# Designing an antibody Fv against L-dopachrome isomerase

This site on L-dopachrome isomerase from Desulfovibrionaceae poses a mixed chemical problem. Aromatic and aliphatic side chains lie among acidic and basic ones, mostly on loops, so a binder must cover greasy surface without burying polar groups unpartnered.

Target sequence, possibly one domain of the protein: MPFIKVETNVRVRDVAGSTKRLSELAAELLDKPEIYVLAVLEPEKSLIFGGTPDPAAYVTLDSIRLPEDRIPKFSAAVCAFLEKEYSIPGNRVYIAFSDIMPHRFGWDGRTF

Starting Fv: VH: QVQLQESGPGLVAPSQSLSITCTVSGFSSPMPVDNWVRQPPGKGLEWLGMIFAIGKTNYNSALKSRLSISKDNSKSQVFLKMNSLHTDDTARYYCARKEDLGLEYWGQGTTLTVSS VL: DIVLTQSPASLSASVGETVTITCRASGNIGYSLAWYQQKQGKSPQLLVYSASSLADGVPSRFSGSGSGTQYSLKINSLQPEDFGSYYCQHSYKYIATFGGGTKLEIK

Co-folded model of the target and the binder:
């Protein structure tokens, strides 16, 4: 069940639409139903990357059964999305990928 | 281990409606996606539709006007209804469950014959 | 609607041979592709999910590959139990379609 979060110092004009497209990206990359995706967009954060406040982002992508061999392609796809949507260059993006064990992931008062 | 079993009417006349029940037993993930698939005699597999754990449905676009998928979580049952049957709806009907991977669990299927 | 074109429709091979079955999508489905095996008179069984990941208990002689619109299932060193029908299936954006199938027969 995917979770994606983007924290960025960039201003986002259409936050709801951009968050929806972020949700769709996570679903497509992970081959998971979008209705099981939780997407978070946090714009206008105070960020310094490499000592400068130029456009930057930190991304978290968590999933049950994260496919290890495709993580490089996920990194490229997320960077392409951030460049297209927010004009953030990929060299100012960190992404943390996490494979979540099902019994340590909860929903609706239960675990997976 | 998850087990699925279909039950249906076997023989139905043209223009009538089909109702098939899939009963699910065994330990299962809380967020499965249940699917209906049919196979006409001697032919390939045809996806009919799916229902998510939260009740949303998606259907094969060619059949959507005649299909309804629903579920009763308290009875661990998934239902297929198909209206306006034709003789070419004769097939083996399967329910299949996706938990994490693909359609990991399949029932044995139940045969529907549509004939006068 | 995305159409899957599976080839060949039938294939004869001997035990010990390596075979490849292909599946072409009419539009980009990314990694949203699975492979199923169906033996005569039995229900389908999942072999490969997400284009290249083996389902639990599937022998390592099976492998899937591809992305975008082109996919393959490879079976190394065929065993007697591998003969049957094979189907690719996409579930891109959770609308699904099966390929037409490949019947793998003993030569």
């Amino acid at each position: 069940m995917p979770f994606i979060k983007v924290e960025t110092n960039v201003r986002v004009r259409d936050v709801a639409g951009s968050t929806k497209r972020l949700s769709e990206l996570a679903a497509e990359l992970l081959d998971k139903p979008e209705i099981y995706v939780l997407a978070v967009l946090e714009p206008e954060k105070s960020l310094i990357f490499g000592g400068t406040p130029d456009p930057a982002a930190y991304v978290t992508l968590d999933s049950i059964r994260l496919p290890e061999d495709r993580i490089p392609k996920f990194s490229a796809a997320v960077c392409a999305f951030l460049e297209k949507e927010y004009s953030i260059p990929g060299n100012r993006v960190y992404i943390a990928f996490s494979d979540i064990m099902p019994h340590r992931f909860g929903w609706d008062g239960r675990t997976f | 281990q998850v087990q699925l079993q279909e039950s249906g009417p076997g023989l139905v006349a043209p223009s009538q409606s089909l109702s098939i029940t899939c009963t699910v037993s065994g330990f299962s993930s809380p967020m499965p996606v249940d699917n209906w698939v049919r196979q006409p005699p001697g032919k390939g597999l045809e996806w009919l539709g799916m229902i998510f754990a939260i009740g949303k449905t998606n259907y094969n676009s060619a059949l959507k006007s005649r299909l309804s998928i629903s579920k009763d979580n308290s009875k661990s049952q998934v239902f297929l209804k198909m209206n306006s049957l034709h003789t070419d709806d004769t097939a083996r009907y399967y329910c299949a469950r996706k938990e994490d991977l693909g359609l990991e669990y399949w029932g044995q299927g139940t045969t529907l014959t549509v004939s006068s | 609607d995305i159409v899957l074109t599976q080839s060949p429709a039938s294939l004869s091979a001997s035990v010990g041979e390596t075979v490849t079955i292909t599946c072409r999508a009419s539009g980009n489905i990314g990694y949203s592709l699975a492979w199923y095996q169906q033996k005569q008179g039995k229900s389908p069984q999942l072999l490969v999910y997400s284009a290249s990941s083996l389902a639990d208990g599937v022998p390592s002689r099976f492998s899937g590959s591809g992305s975008g619109t082109q996919y393959s299932l490879k079976i190394n060193s065929l065993q007697p139990e591998d003969f049957g029908s094979y189907y690719c299936q996409h579930s891109y954006k959770y609308i699904a379609t099966f390929g037409g199938g490949t019947k793998l027969e003993i030569k």

Numbering runs sequentially along each chain and follows no antibody scheme. The complexes are predicted structures, and every effect on binding is computed from them, not measured.

## CDR-H1 and neighboring loops

Round 1 changes heavy-chain methionine 31 to glutamine, and the predicted effect is strongly positive. Met31, in CDR-H1, lies against the target's Met1, Tyr36, Trp107 and Phe112. Glutamine keeps the aromatic contacts and hydrogen-bonds to the Met1 backbone, though the backbone bond to Tyr36 goes. Its amide probably suits a greasy pocket with a polar edge. Heavy-chain Ile54 also reaches target Trp107, and heavy-chain Lys98 bonds to the target's Asp31 backbone. This becomes the running best.

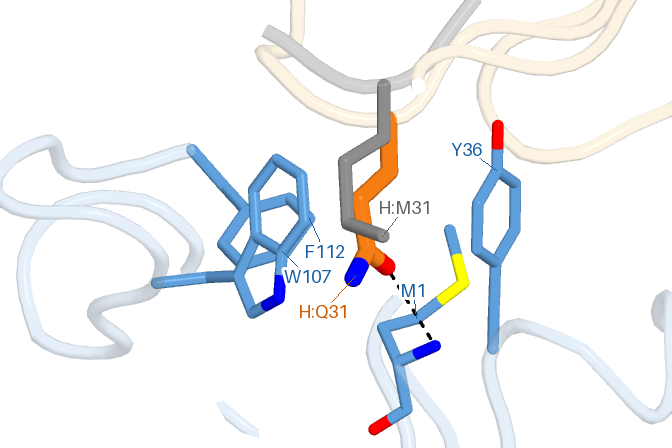
Heavy-chain methionine 31 to glutamine beside target Met1, Tyr36, Trp107 and Phe112, with the old side chain gray, the new one orange and target residues blue. Only one of the repeated predictions is pictured each time, with dashes for its possible hydrogen bonds; the discussion ignores those that don't recur across predictions.

Round 2 pairs heavy-chain proline 30 to threonine with light-chain tyrosine 31 to histidine, for a large negative predicted effect. In the running best, Pro30 rests on target Trp107, Arg110, Thr111 and Phe112, while Tyr31 meets target Arg70 and Lys73. The variant cannot be placed reliably, so it is unclear whether losing the rigid proline or the larger aromatic ring matters more.

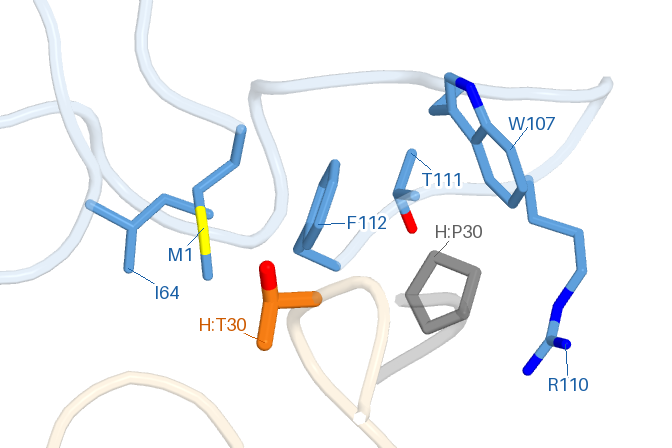
Heavy-chain proline 30 to threonine, overlaid on the earlier pose near target Trp107, Arg110, Thr111 and Phe112.

In round 3, heavy-chain serine 29 to tryptophan and aspartate 100 to glutamate have a neutral predicted effect. Tryptophan turns a glancing contact with target Phe112 into packing on it and Ile64, and Glu100, in CDR-H3, forms a salt bridge with target Arg65. The loss of heavy-chain Lys98's hydrogen bond may offset these gains. Neither substitution is kept.

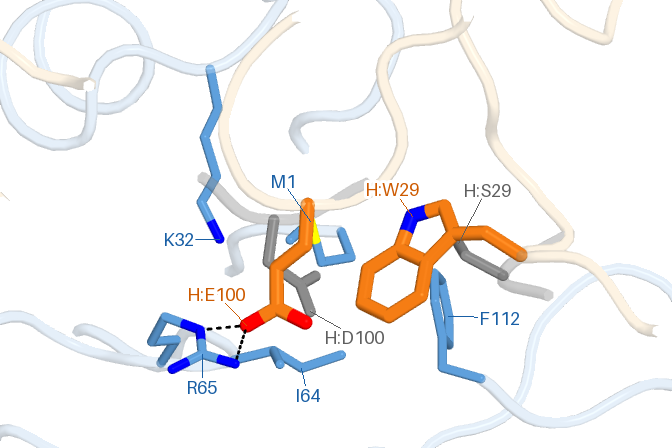
Heavy-chain serine 29 to tryptophan and aspartate 100 to glutamate, with target Ile64, Arg65 and Phe112.

## CDR-H2 and the light-chain loops

Round 4 tries heavy-chain alanine 53 to phenylalanine with light-chain tyrosine 92 to arginine. The predicted effect is sharply negative. Position 53 keeps its backbone bond to target Tyr36, but its packing shifts from that ring to Trp107. Arg92 pairs with target Glu28, yet the Lys98 bond disappears, as does a salt bridge from light-chain Asp56 to target Arg65. The bulkier residues may disturb the wider fit.

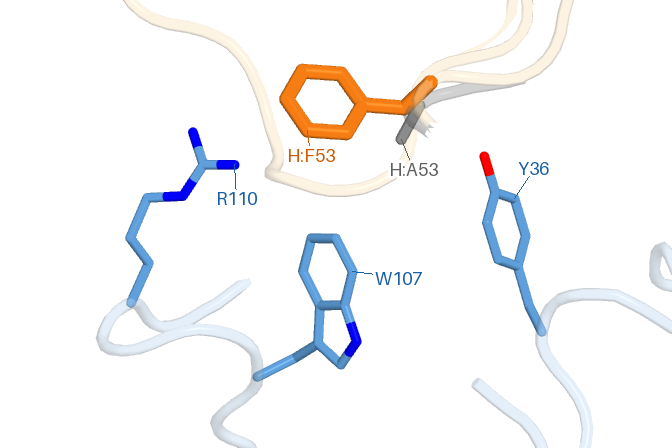
Heavy-chain alanine 53 to phenylalanine, with target Tyr36, Trp107 and Arg110.

Heavy-chain alanine 53 to serine and light-chain serine 50 to glycine give round 5 a negative predicted effect. Ser53 replaces packing on target Tyr36 with an extra hydrogen bond, and Gly50, in CDR-L2, no longer brushes target Asp31. Despite gains elsewhere, heavy-chain Ile54 leaves target Trp107 and light-chain Tyr31 stops packing on target Arg70. Both Ala53 replacements give up packing on Tyr36, suggesting that a methyl group fits well here.

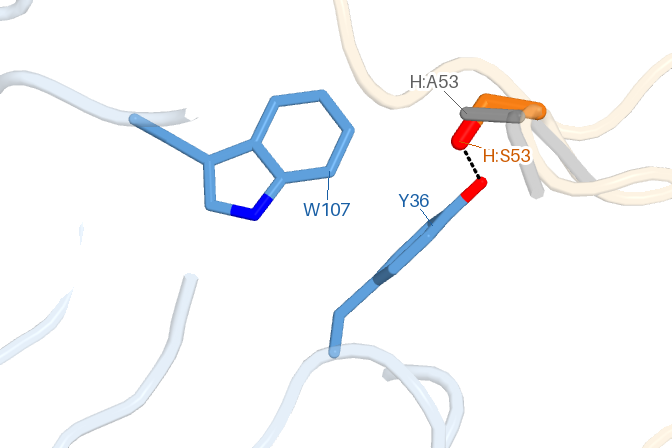
Heavy-chain alanine 53 to serine beside target Tyr36 and Trp107.

Round 6 changes light-chain serine 50 to valine and serine 52 to asparagine, and the predicted effect is negative by a wide margin. Valine presses on target Asp31, which serine only grazes, while position 52 stays at the fringe of target Asp69. A nonpolar group against a carboxylate may be costly, but these small contact changes hardly explain so large a drop.

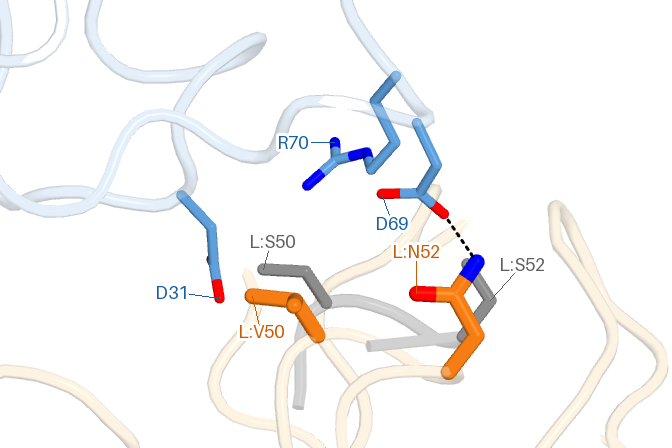
Light-chain serine 50 to valine and serine 52 to asparagine, with target Asp31, Asp69 and Arg70.

For round 7, heavy-chain phenylalanine 52 to glycine with light-chain serine 50 to tryptophan, the predicted effect is heavily negative. Glycine removes the ring covering target Pro33, Ile35 and Tyr36, and tryptophan adds bulk near target Asp31 and Arg70. No dependable pose emerges, and either a cavity or crowding could be responsible.

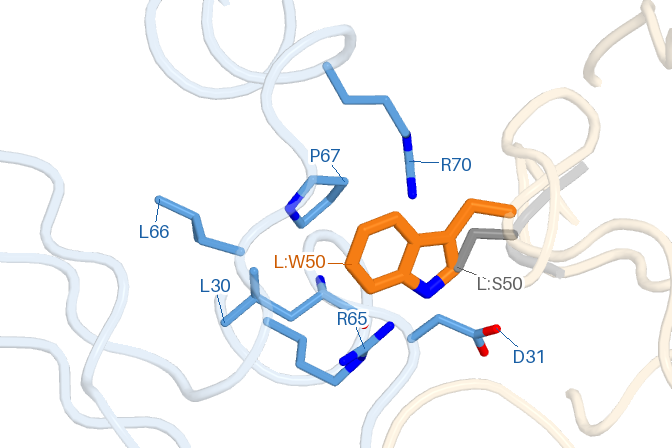
Light-chain serine 50 to tryptophan, superimposed on the earlier pose near target Asp31, Arg65 and Arg70.

## The loop running through target Pro33

Round 8 combines heavy-chain glutamine 31 to phenylalanine and light-chain tyrosine 94 to aspartate, with a strongly negative predicted effect. Phe31 touches the same target residues as glutamine but cannot donate the hydrogen bond to Met1, and heavy-chain Pro30 and Ala53 lose some packing. Asp94, in CDR-L3, retains target Pro33 but gives up Lys32 and a bond to the Asp31 backbone. Either set of losses could contribute.

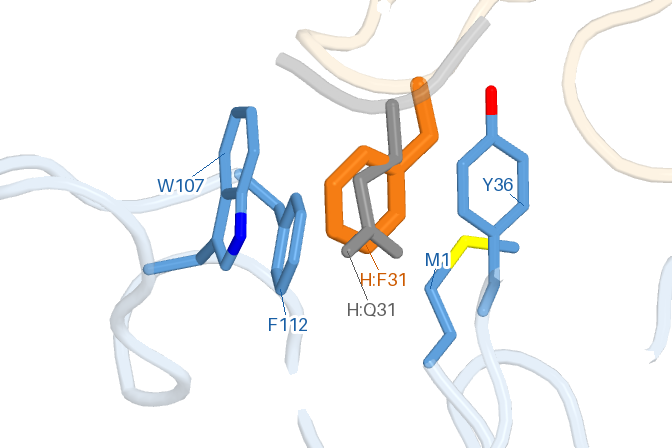
Heavy-chain glutamine 31 to phenylalanine among target Met1, Tyr36, Trp107 and Phe112.

The predicted effect of round 9, heavy-chain phenylalanine 52 to valine with light-chain serine 53 to lysine, is large and negative. Valine still meets target Ile35 and Tyr36 but no longer reaches Pro33. Lys53 gains a salt bridge to target Asp69, while light-chain Asp56 loses its bridge to target Arg65. Trading ion pairs probably does little to replace the ring's coverage.

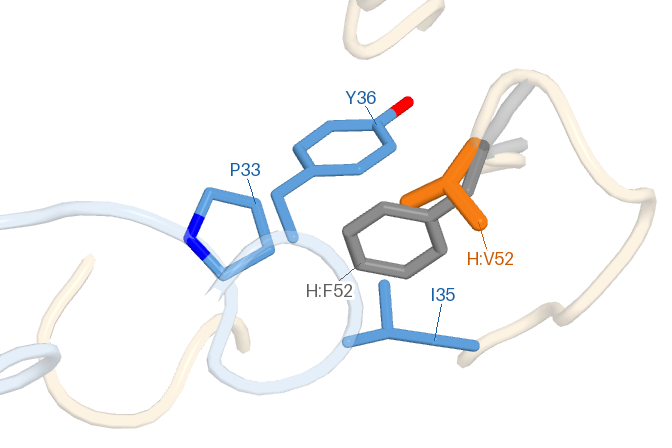
Heavy-chain phenylalanine 52 to valine, with target Pro33, Ile35 and Tyr36.

Round 10 makes one substitution, light-chain serine 91 to arginine, and the predicted effect is neutral. Arginine converts a faint contact with target Asp31 into a salt bridge. However, heavy-chain Lys98 and light-chain Tyr94 lose their bonds to that residue's backbone, with Tyr94 shifting to target Glu34 and Ile35. The new charge seems mainly to reshuffle polar contacts, and it is not carried forward.

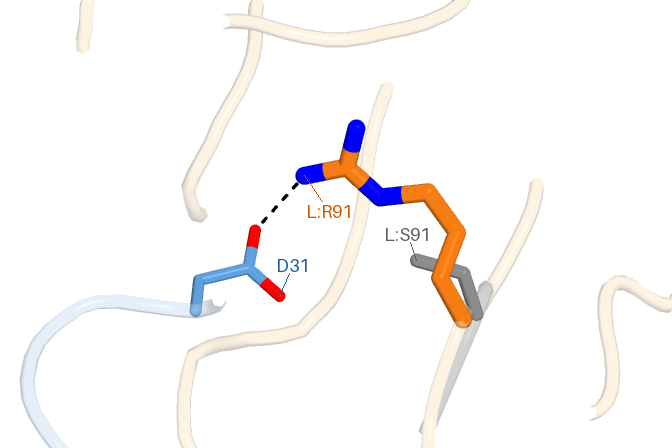
Light-chain serine 91 to arginine beside target Asp31.

Light-chain serine 50 to aspartate and tyrosine 94 to asparagine follow in round 11, where the predicted effect is steeply negative. The model finds no trustworthy placement. Asp50 might repel nearby target Asp31, and asparagine is shorter than the tyrosine that spans target Asp31 to Pro33, but neither explanation can be checked.

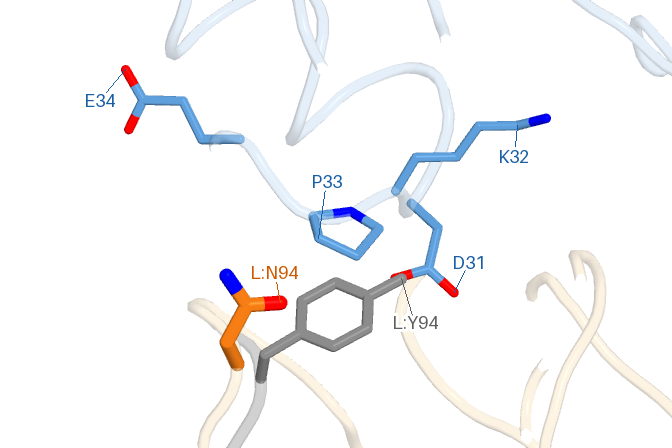
Light-chain tyrosine 94 to asparagine, with target Asp31, Lys32, Pro33 and Glu34.

Round 12 joins heavy-chain lysine 98 to tyrosine with light-chain tyrosine 94 to aspartate, and the predicted effect is positive. Tyr98, in CDR-H3, trades lysine's bond to the target's Asp31 backbone for packing on Met1 and Pro33. Asp94 again keeps only target Pro33. Heavy-chain Phe27, Ala53 and Asp100 gain contacts with target Phe112, Trp107 and Lys32, respectively. The new ring may compensate for the one removed, though neither substitution is tested alone. Asp94 is tolerated here, hinting that Phe31 contributes to the drop in round 8. Both substitutions enter the running best.

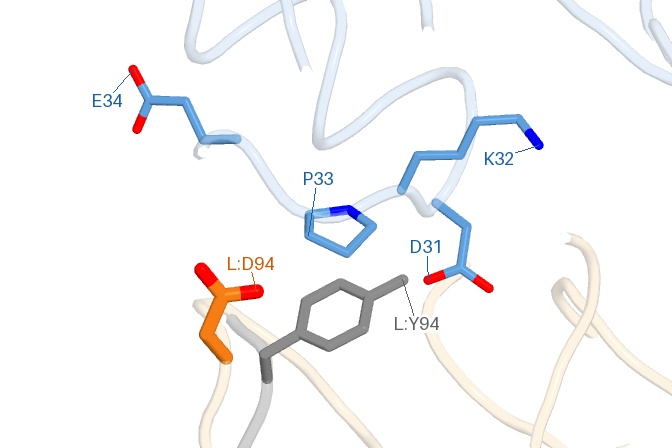
Light-chain tyrosine 94 to aspartate, with target Asp31, Lys32, Pro33 and Glu34.

## The acidic patch and the aromatic face

In round 13, light-chain serine 50 to proline and tyrosine 92 to leucine produce a negative predicted effect. Ser50 by now hydrogen-bonds to target Asp31, whereas proline can only lean against it. Leu92 loses tyrosine's packing on target Glu28. Other contacts come and go, but the weaker hold on these two acids plausibly contributes.

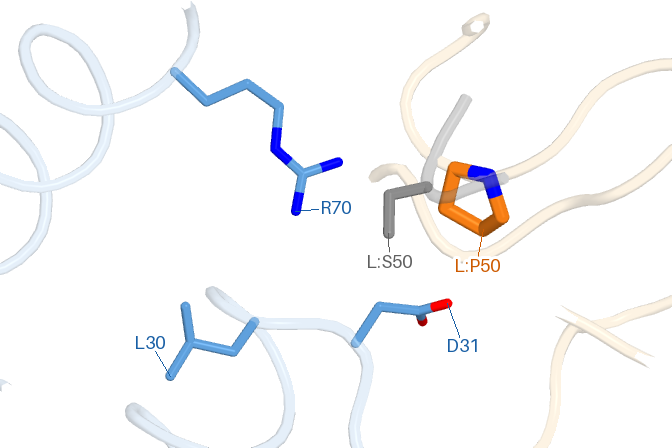
Light-chain serine 50 to proline near target Leu30, Asp31 and Arg70.

Round 14 brings heavy-chain isoleucine 54 to leucine and light-chain glycine 30 to valine. Their predicted effect is positive. Leu54 keeps target Trp107 and releases Ile35. Val30, in CDR-L1, packs on target Glu28, where glycine has no steady contact. Adjacent light-chain Tyr31 gains packing on target Leu29 and Asp31 and a bond to the Leu29 backbone. A better-seated CDR-L1 may outweigh lost contacts from light-chain Tyr92 and heavy-chain Asp100, although credit belongs to the pair, which joins the running best.

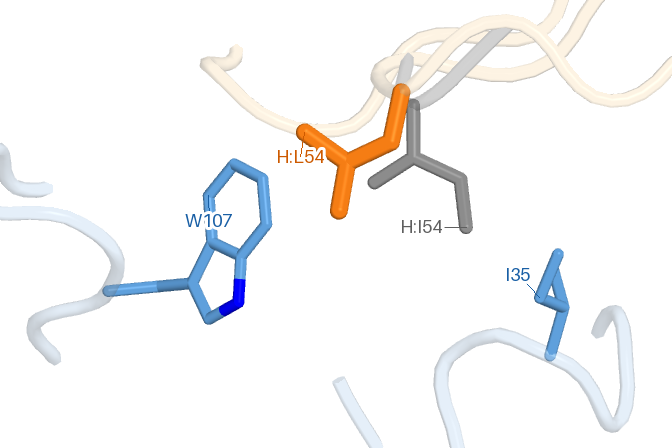
Heavy-chain isoleucine 54 to leucine, with target Ile35 and Trp107.

With heavy-chain serine 29 to alanine and phenylalanine 52 to leucine, round 15 has a markedly negative predicted effect. The variant's position on the target is uncertain. Ser29 only skims target Arg110 and Phe112, so the likelier cause is losing the ring over target Pro33, Ile35 and Tyr36, consistent with the other Phe52 replacements.

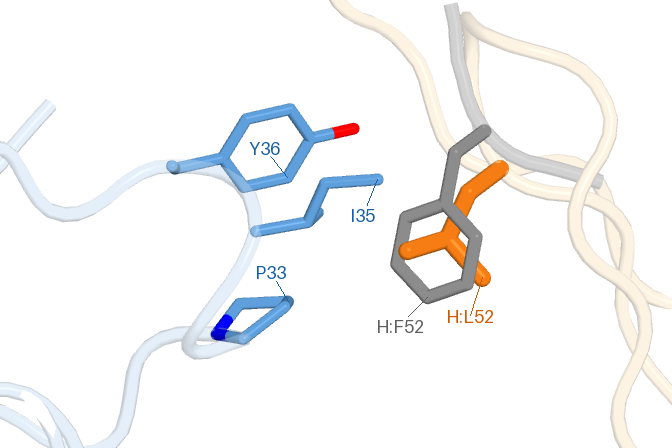
Heavy-chain phenylalanine 52 to leucine beside target Pro33, Ile35 and Tyr36.

## The whole interface

The best design overall comes from round 14 and carries heavy-chain Gln31, Leu54 and Tyr98 with light-chain Val30 and Asp94. Its interface is confidently modelled, and its predicted binding is far better than the starting design's.

Resulting Fv: VH: QVQLQESGPGLVAPSQSLSITCTVSGFSSPQPVDNWVRQPPGKGLEWLGMIFALGKTNYNSALKSRLSISKDNSKSQVFLKMNSLHTDDTARYYCARYEDLGLEYWGQGTTLTVSS VL: DIVLTQSPASLSASVGETVTITCRASGNIVYSLAWYQQKQGKSPQLLVYSASSLADGVPSRFSGSGSGTQYSLKINSLQPEDFGSYYCQHSYKDIATFGGGTKLEIK

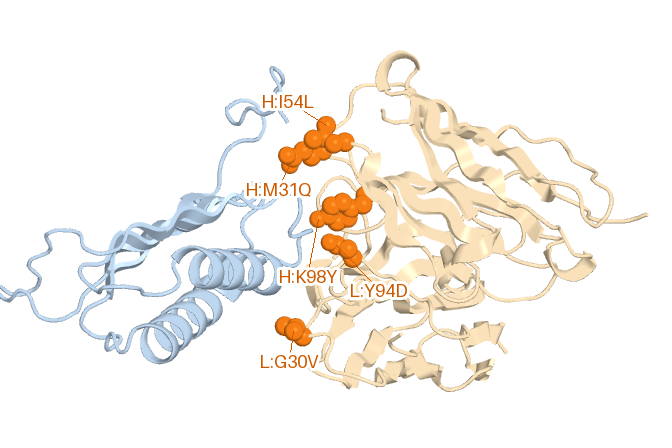
The whole final complex, with the target pale blue, the binder pale orange and side chains that differ from the start as orange spheres.

The predictions favor covering target Met1, Pro33, Ile35, Tyr36, Trp107 and Phe112 with the heavy chain. The clearest preference is for glutamine at heavy-chain 31, packing while bonding to the Met1 backbone. Evidence from paired substitutions also favors heavy-chain Pro30, aromatic rings at 52 and 98, and a small nonpolar residue at 53. An acid at heavy-chain 100 complements target Arg65.

On the polar side, the predictions favor light-chain Val30 and Tyr31 against target Glu28, Leu29 and Arg70, and a small hydroxyl at light-chain 50 facing target Asp31. They discourage shrinking heavy-chain Phe52 or replacing light-chain Ser50, though each is only changed alongside another substitution. They also argue against adding a salt bridge at the expense of existing packing or hydrogen bonds.